# Side-chain requirements for a minibinder against a Streptomyces FaeA/PapI family regulator

The site on this target, a FaeA/PapI family transcriptional regulator from Streptomyces, poses a problem of mixed chemistry. Its helices present leucine, isoleucine and valine side chains among aspartates and arginines, so a binder has to cover nonpolar surface while leaving the neighboring charges paired or exposed to water.

Target sequence: MIPSDTRLALIDRATDLVGSHRISPTVLTAFVRHLRRCDLDVREWHLTDDFAASAGMTHYQARPALAQLVHTGLVERTAIQRRINRQDRRLIAYRLAPHDAQEGAGQ

Starting minibinder, 94 residues: DDDDDEDDDDDDDDGVVRAVRRLRRLLRRARDPPIAAIVADYIEAKAPAKSKAELERFARFLEFLAEHVYPPNRELRRPLRRYIRRIRRRIRRQ

The predicted pose of the binder on its target:
């Protein structure tokens, strides 16, 4: 579950990025909708289709949205290996960037 | 386009609290995406914002909600726009 102050900071940062035209308002909407899915496990990796489902958009719309989120640092991406149709496939996965621990770090 | 231009005279913290309570109630009734709880928590946390920069960010987020998350919902759109005007007035007074 995402701590409340972390969620507020993520929304603040994403809102600033819209104001500076680093992400579109559509991408902000998708990101905020996706944050609810991330409450289940903040370190979970999501495929493009997982993000699309939670964000309420198509796979085609989700690809450029995730690219903007990665480029601006709200989301990180990696390659994972997953078995699909009895074949190991290299897939790209996404999760929230590890950002919350650095805000106001007294320790 | 039947806009009710009724404003509270009161731009102080009590007026802001009443506006936030109204927005939270309307968000709970909206047939909107499952972000309603996140949005309501954000609005409550930002309502006591004091600095000009904080108020501008808050206004920008509310404008985003009005334009992109709730545009077909006239019940929520009008209160959001009224609240945005209150915040913009506070910014101008600083």
């Amino acid at each position: 579950m995402i701590p409340s102050d972390t969620r507020l900071a993520l929304i603040d940062r994403a809102t600033d990025l819209v104001g500076s035209h680093r992400i579109s308002p559509t991408v902000l909407t998708a990101f905020v909708r996706h944050l609810r899915r991330c409450d289940l496990d903040v370190r979970e990796w999501h495929l493009t289709d997982d993000f699309a489902a939670s964000a309420g958009m198509t796979h085609y719309q989700a690809r450029p949205a995730l690219a903007q989120l990665v480029h601006t640092g709200l989301v990180e991406r990696t390659a994972i290996q997953r078995r699909i149709n009895r074949q190991d496939r290299r897939l790209i996965a996404y999760r929230l960037a590890p950002h919350d621990a650095q805000e106001g770090a007294g320790q | 386009d039947d806009d009710d231009d009724e404003d509270d005279d009161d731009d102080d913290d009590d007026g802001v609290v009443r506006a936030v309570r109204r927005l939270r109630r309307l968000l709970r009734r909206a047939r909107d995406p499952p972000i309603a709880a996140i949005v309501a928590d954000y609005i409550e946390a930002k309502a006591p914002a004091k600095s000009k920069a904080e108020l501008e960010r808050f206004a920008r987020f509310l404008e985003f909600l009005a334009e992109h998350v709730y545009p077909p919902n006239r019940e929520l759109r009008r209160p959001l726009r009224r609240y945005i005007r209150r915040i913009r007035r506070r910014i101008r007074r600083q």

All structures and changes in binding described here are computed predictions, not measurements.

The starting binder engages the site through its second helix (P34, I35, I38, Y42, A45 and K46) and its third (R57, R60, F61, F64 and H68). Each mutant is made from, and compared with, the best design so far, called the template. Substitutions are always in the binder.

## 1. K46V and F61Y

In the presence of K46V and F61Y, predicted binding appears diminished. In the template, binder K46 forms a salt bridge with target D12, and binder F61 rests against target I11. Valine cannot pair with a charge, and tyrosine brings a hydroxyl to a nonpolar contact. Either could be costly, but the mutant has no reliable pose and the two effects cannot be separated. Neither substitution is kept.

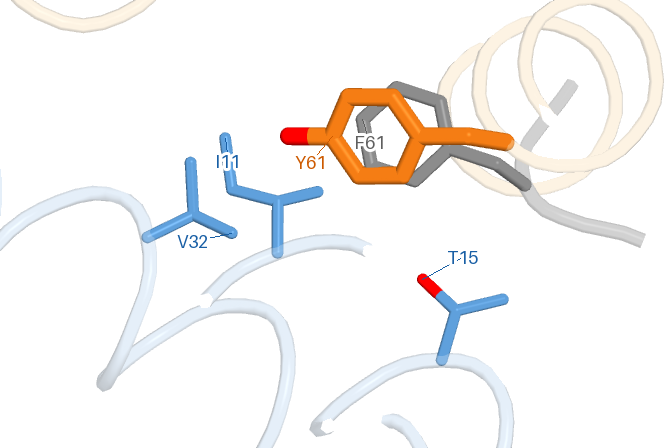
Binder F61Y with target I11, T15 and V32, showing the old side chain in gray, the new one in orange and target residues in blue. The close-ups each come from a single predicted structure, whose polar contacts are dashed; a bond that most other predictions lack is treated as absent in the text.

## 2. R60L

The R60L mutant roughly matches the template in predicted affinity. Binder R60 lies against target T15 and G19 and pairs with target D16, whereas leucine retains only the T15 contact. That salt bridge therefore seems to add little, perhaps because pairing the charges scarcely repays the cost of taking them from water. The template keeps R60.

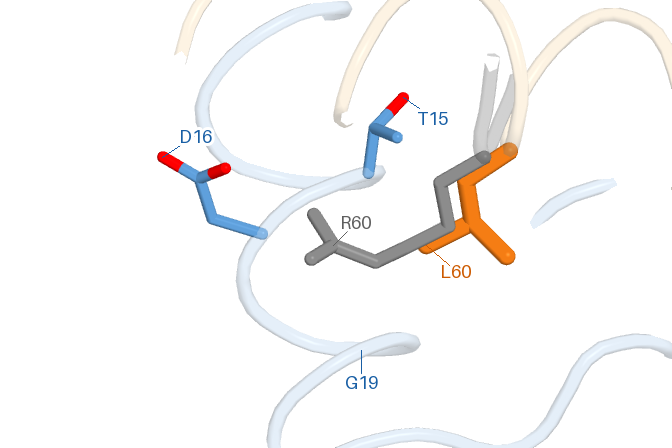
Binder R60L with target T15, D16 and G19.

## 3. I38Y

Against the template, the I38Y mutant loses on predicted affinity. Binder I38, in the second helix, sits among target R7, L35 and R36, where the arginine stems can serve as nonpolar surface. The mutant cannot be placed with confidence. A long, rigid tyrosine probably fits this space poorly, and isoleucine stays.

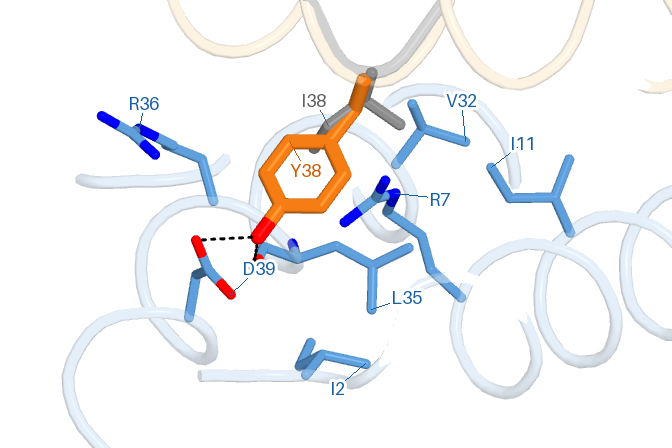
Binder I38Y with target I2, R7, I11, V32, L35, R36 and D39.

## 4. A45G

With A45G in place, predicted binding falls. The methyl group of binder A45 touches target L8, and without it no dependable complex emerges. Glycine both removes this contact and makes the backbone more flexible, which may loosen the second helix. Alanine is retained.

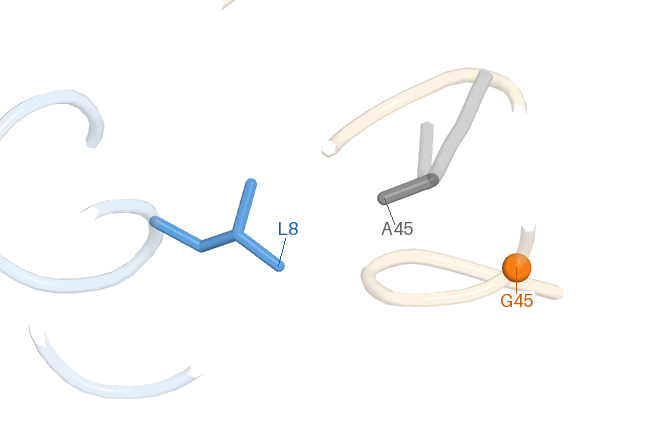
Binder A45G with target L8, the mutant overlaid on the template's pose.

## 5. R57H

Our calculations indicate that R57H disfavors complex formation. Binder R57 extends from the third helix along target D12, T15 and D16, forming a salt bridge with D16. Histidine is shorter and mostly uncharged at neutral pH, so it plausibly serves this acidic patch less well, although the mutant's pose is uncertain. The template is unchanged.

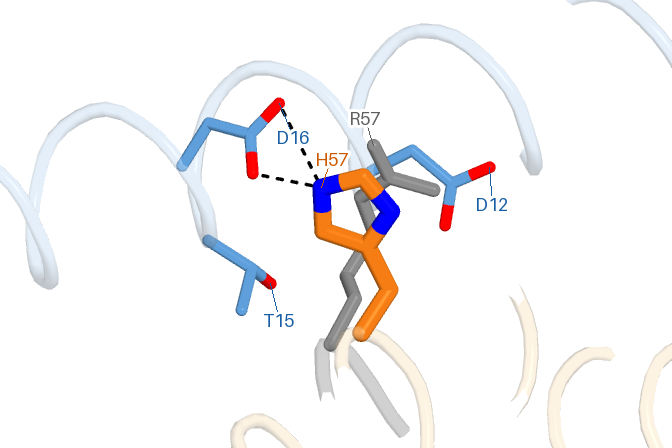
Binder R57H with target D12, T15 and D16.

## 6. F61L

In the presence of F61L, modelled binding appears weaker. Binder F61 contacts target I11, while the leucine mutant has no well-defined placement. Since leucine is also nonpolar, the size or flat shape of the ring seems to matter. This does not establish which substitution harms mutant 1. Phenylalanine stays.

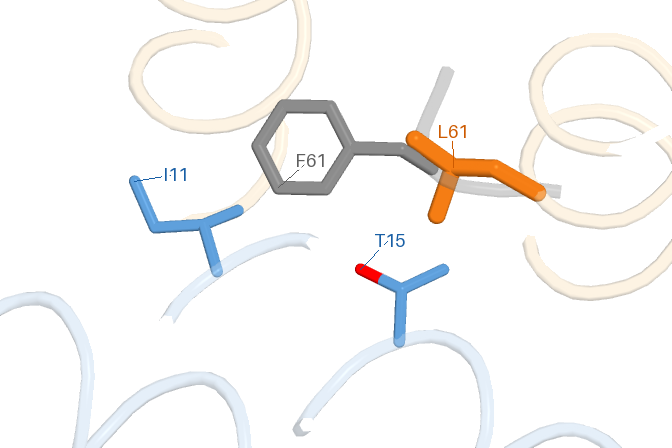
Binder F61L with target I11 and T15.

## 7. F64V

With F64V on the binder, predicted affinity increases greatly relative to the template. Binder F64, in the third helix, meets target L28 and T29; valine instead meets target P25 and L28. The compact side chain may let the helix seat more comfortably on this nonpolar patch. The salt bridge between binder R60 and target D16 disappears, again suggesting that it is dispensable. This mutant becomes the template.

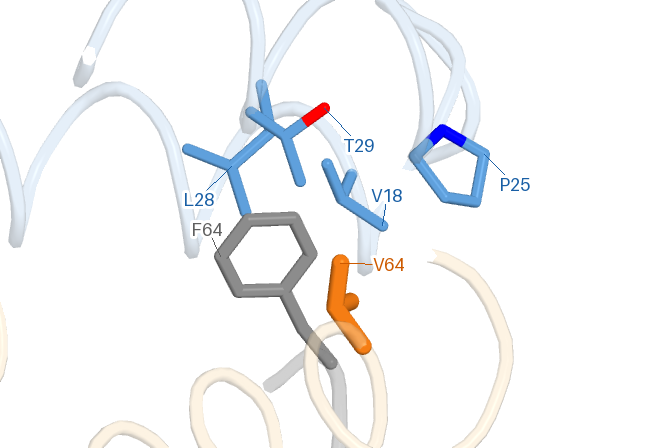
Binder F64V with target V18, P25, L28 and T29.

## 8. H68Y

Against the template, the H68Y mutant about ties on computed affinity. Binder H68, late in the third helix, leans on target P25, whereas tyrosine only grazes target T26 and T29. The larger ring apparently gains nothing, and giving up the histidine contact costs little. The substitution is not carried forward.

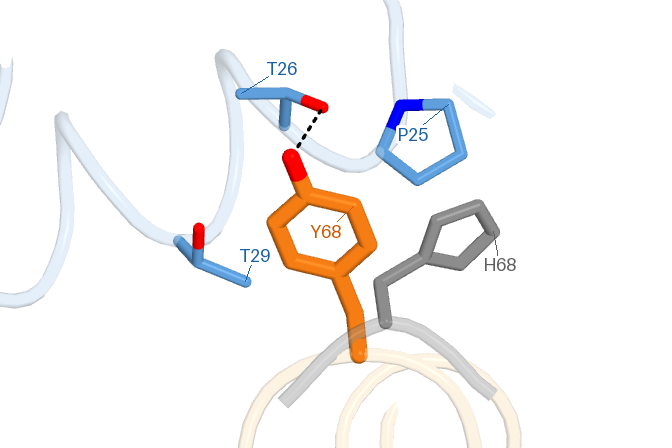
Binder H68Y with target P25, T26 and T29.

## 9. P72D

With P72D in place, predicted binding rises. Binder position 72 lies in a loop, where neither residue makes a persistent target contact. Elsewhere, binder R60 gains a contact with target V18. Replacing the rigid proline may let the neighboring helix adjust, or the added charge may act at a distance, but the contacts do not settle the cause. The template now carries F64V and P72D.

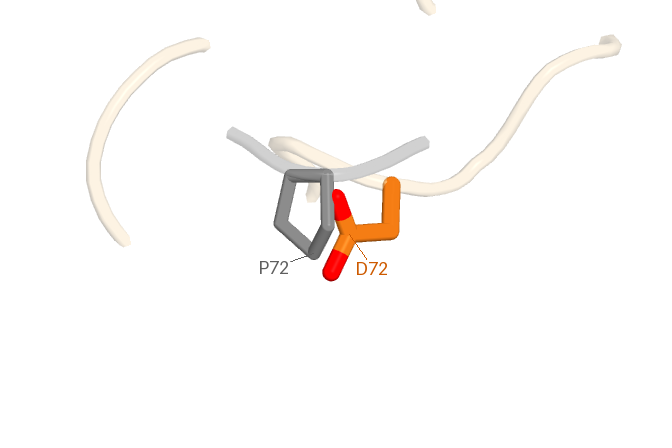
Binder P72D, with no target residue near enough to draw.

## 10. D5E

Our calculations indicate that D5E is essentially neutral toward complex formation. Binder position 5 belongs to the acidic N-terminal loop and has no lasting contact with the target before or after. Glutamate preserves the charge and adds only a methylene group, consistent with the lack of effect. The template keeps D5.

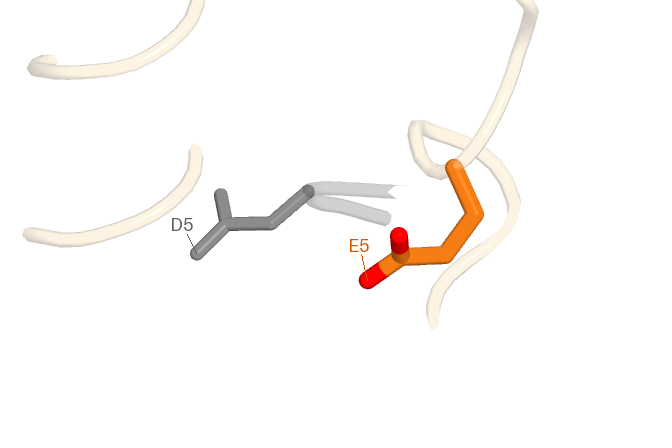
Binder D5E, with the template overlaid on the mutant's pose and no target residue within drawing range.

## 11. R57Y

In the presence of R57Y, predicted binding appears sharply diminished. The template's arginine lies along target D12, T15 and D16 and pairs with D16; the mutant yields no trustworthy arrangement. Tyrosine offers bulk and a hydrogen-bonding group but no positive charge. Together with R57H, this suggests that a ring cannot replace a long, flexible cation here. Arginine stays.

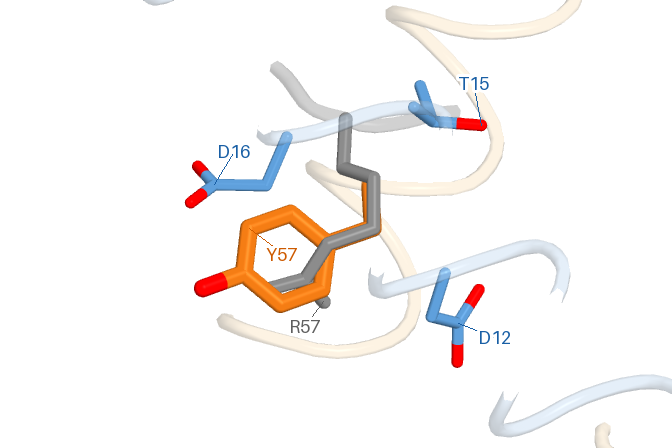
Binder R57Y with target D12, T15 and D16.

## 12. R57Y and R60L

With R57Y and R60L on the binder, computed affinity decreases greatly relative to the template. Binder Y57 still touches target D12 and D16, but lacks the arginine's salt bridge and its contact with target T15. Binder L60 keeps target T15 and V18 and loses G19. Because R57Y alone is very damaging and R60L is neutral on an earlier template, position 57 probably accounts for most of the loss. Both substitutions are dropped.

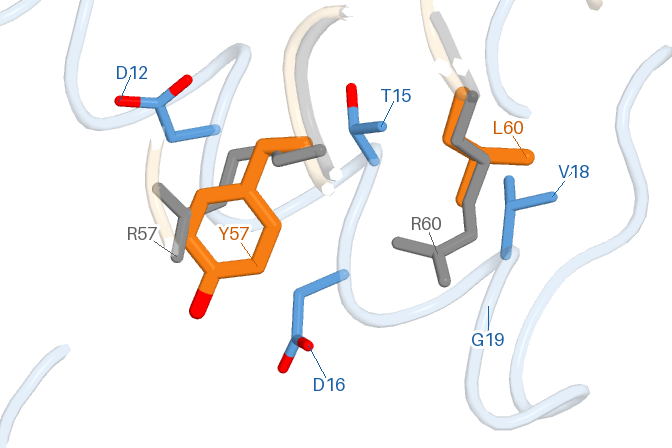
Binder R57Y and R60L with target D12, T15, D16, V18 and G19.

## 13. V64F

Against the template, the V64F mutant loses heavily on predicted affinity. The restored phenylalanine reaches target T29 in addition to P25 and L28, and binder R60 regains its salt bridge with target D16. However, binder I35, I38 and R60 lose contact with target R33, R7 and V18, respectively. The bulky ring seems to gain local contact at the expense of the fit along both helices. Valine is retained.

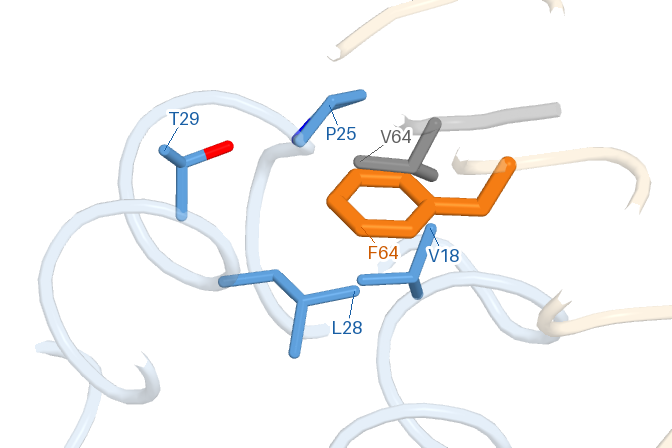
Binder V64F with target V18, P25, L28 and T29.

## 14. A40G

With A40G in place, modelled binding stays about level. Binder position 40 is in the second helix but does not consistently touch the target as either residue. Binder R57 gains a salt bridge with target D12, without evident net benefit. Tolerance of glycine here hints that the A45G loss reflects its missing contact more than helix flexibility alone. The template keeps A40.

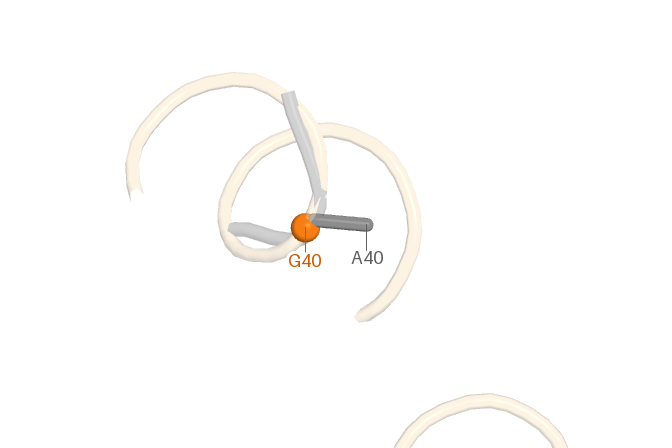
Binder A40G, with no target residue close enough to show.

## 15. V64K

Our calculations indicate that V64K strongly disfavors complex formation. Binder V64 sits against target P25 and L28, whereas lysine forms salt bridges with target D12 and D16 in a different binding pose. The nonpolar patch presumably accommodates a charge poorly, and the new ion pairs do not make up for the original fit. Valine stays.

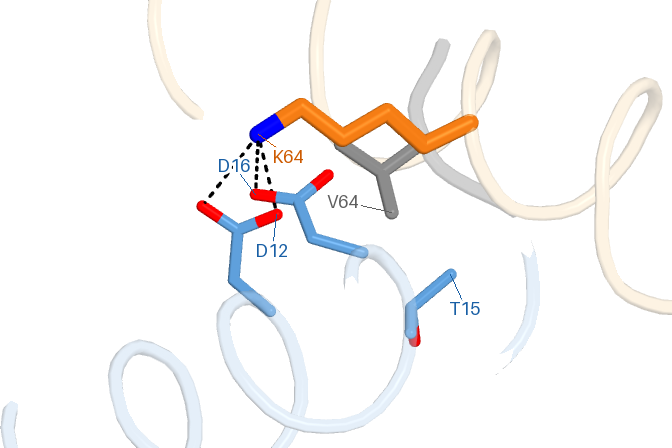
Binder V64K with target D12, T15 and D16, the template overlaid on the mutant's pose.

## 16. I35V and K46R

In the presence of I35V and K46R, predicted binding appears enhanced. Both lie in the second helix. Binder I35 touches target V32 and R33, while the smaller valine touches R33 and R36. Binder R46 preserves the lysine's salt bridge with target D12 and adds contact with target L8.

Elsewhere, binder P34 gains contact with target R36, binder R57 pairs with target D12, and binder V69 forms a backbone hydrogen bond with target R33. Binder D32 loses its salt bridge with target R33, and binder I38 leaves target V32. These changes suggest a modest reseating of the interface, but neither substitution is tested alone, so neither can take the credit. Both are carried forward.

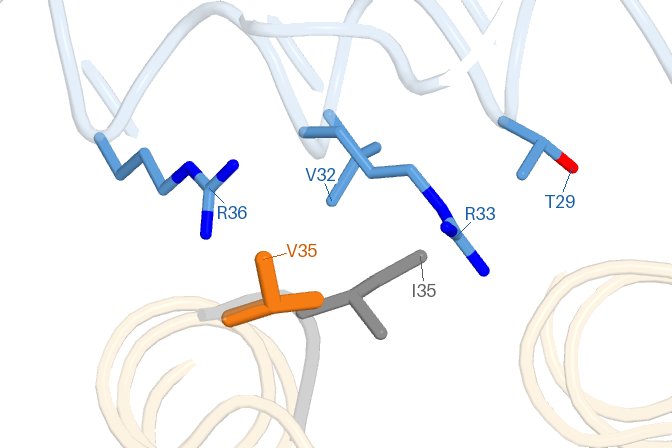
Binder I35V with target T29, V32, R33 and R36.

## The final design

The best design is mutant 16, which carries I35V, K46R, F64V and P72D. It is predicted to bind far better than the starting design, and its interface is modelled with confidence.

Final sequence: DDDDDEDDDDDDDDGVVRAVRRLRRLLRRARDPPVAAIVADYIEARAPAKSKAELERFARFLEVLAEHVYPDNRELRRPLRRYIRRIRRRIRRQ

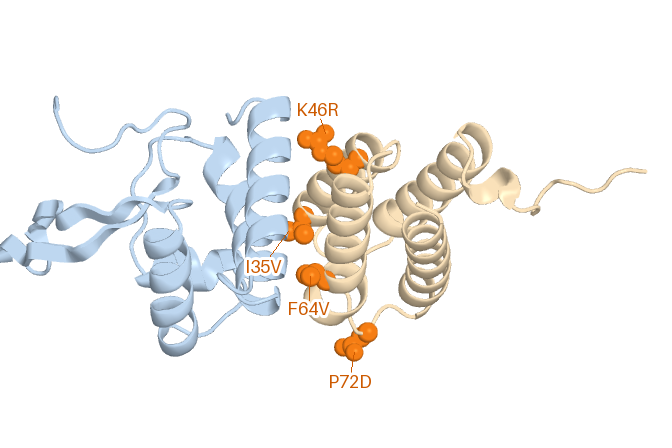
The final complex, with the target in pale blue, the binder in pale orange and side chains that differ from the start as orange spheres.

## What this target wants from a binder

The predictions favor two helices with closely sized nonpolar side chains. The clearest preference is for compact valine at binder position 64, against target P25 and L28. They also favor isoleucine at binder 38 among target R7, L35 and R36, alanine at binder 45 against target L8, and phenylalanine at binder 61 against target I11. Binder Y42 covers target L8 and I11 and hydrogen-bonds to target D12, though its importance is untested.

Opposite target D12 and D16, the predictions favor long, positively charged side chains, especially arginine at binder 57. Arginine at binder 46 is favored jointly with valine at 35. Aspartate is preferred to proline at binder loop position 72, apparently for indirect reasons, while binder positions 5, 40, 60 and 68 tolerate the substitutions tried.

In the binder, the predictions argue against phenylalanine or lysine at 64, histidine or tyrosine at 57, tyrosine at 38, glycine at 45 and leucine at 61. They also caution against judging a design by its salt bridges, since a new ion pair can accompany a much poorer overall fit.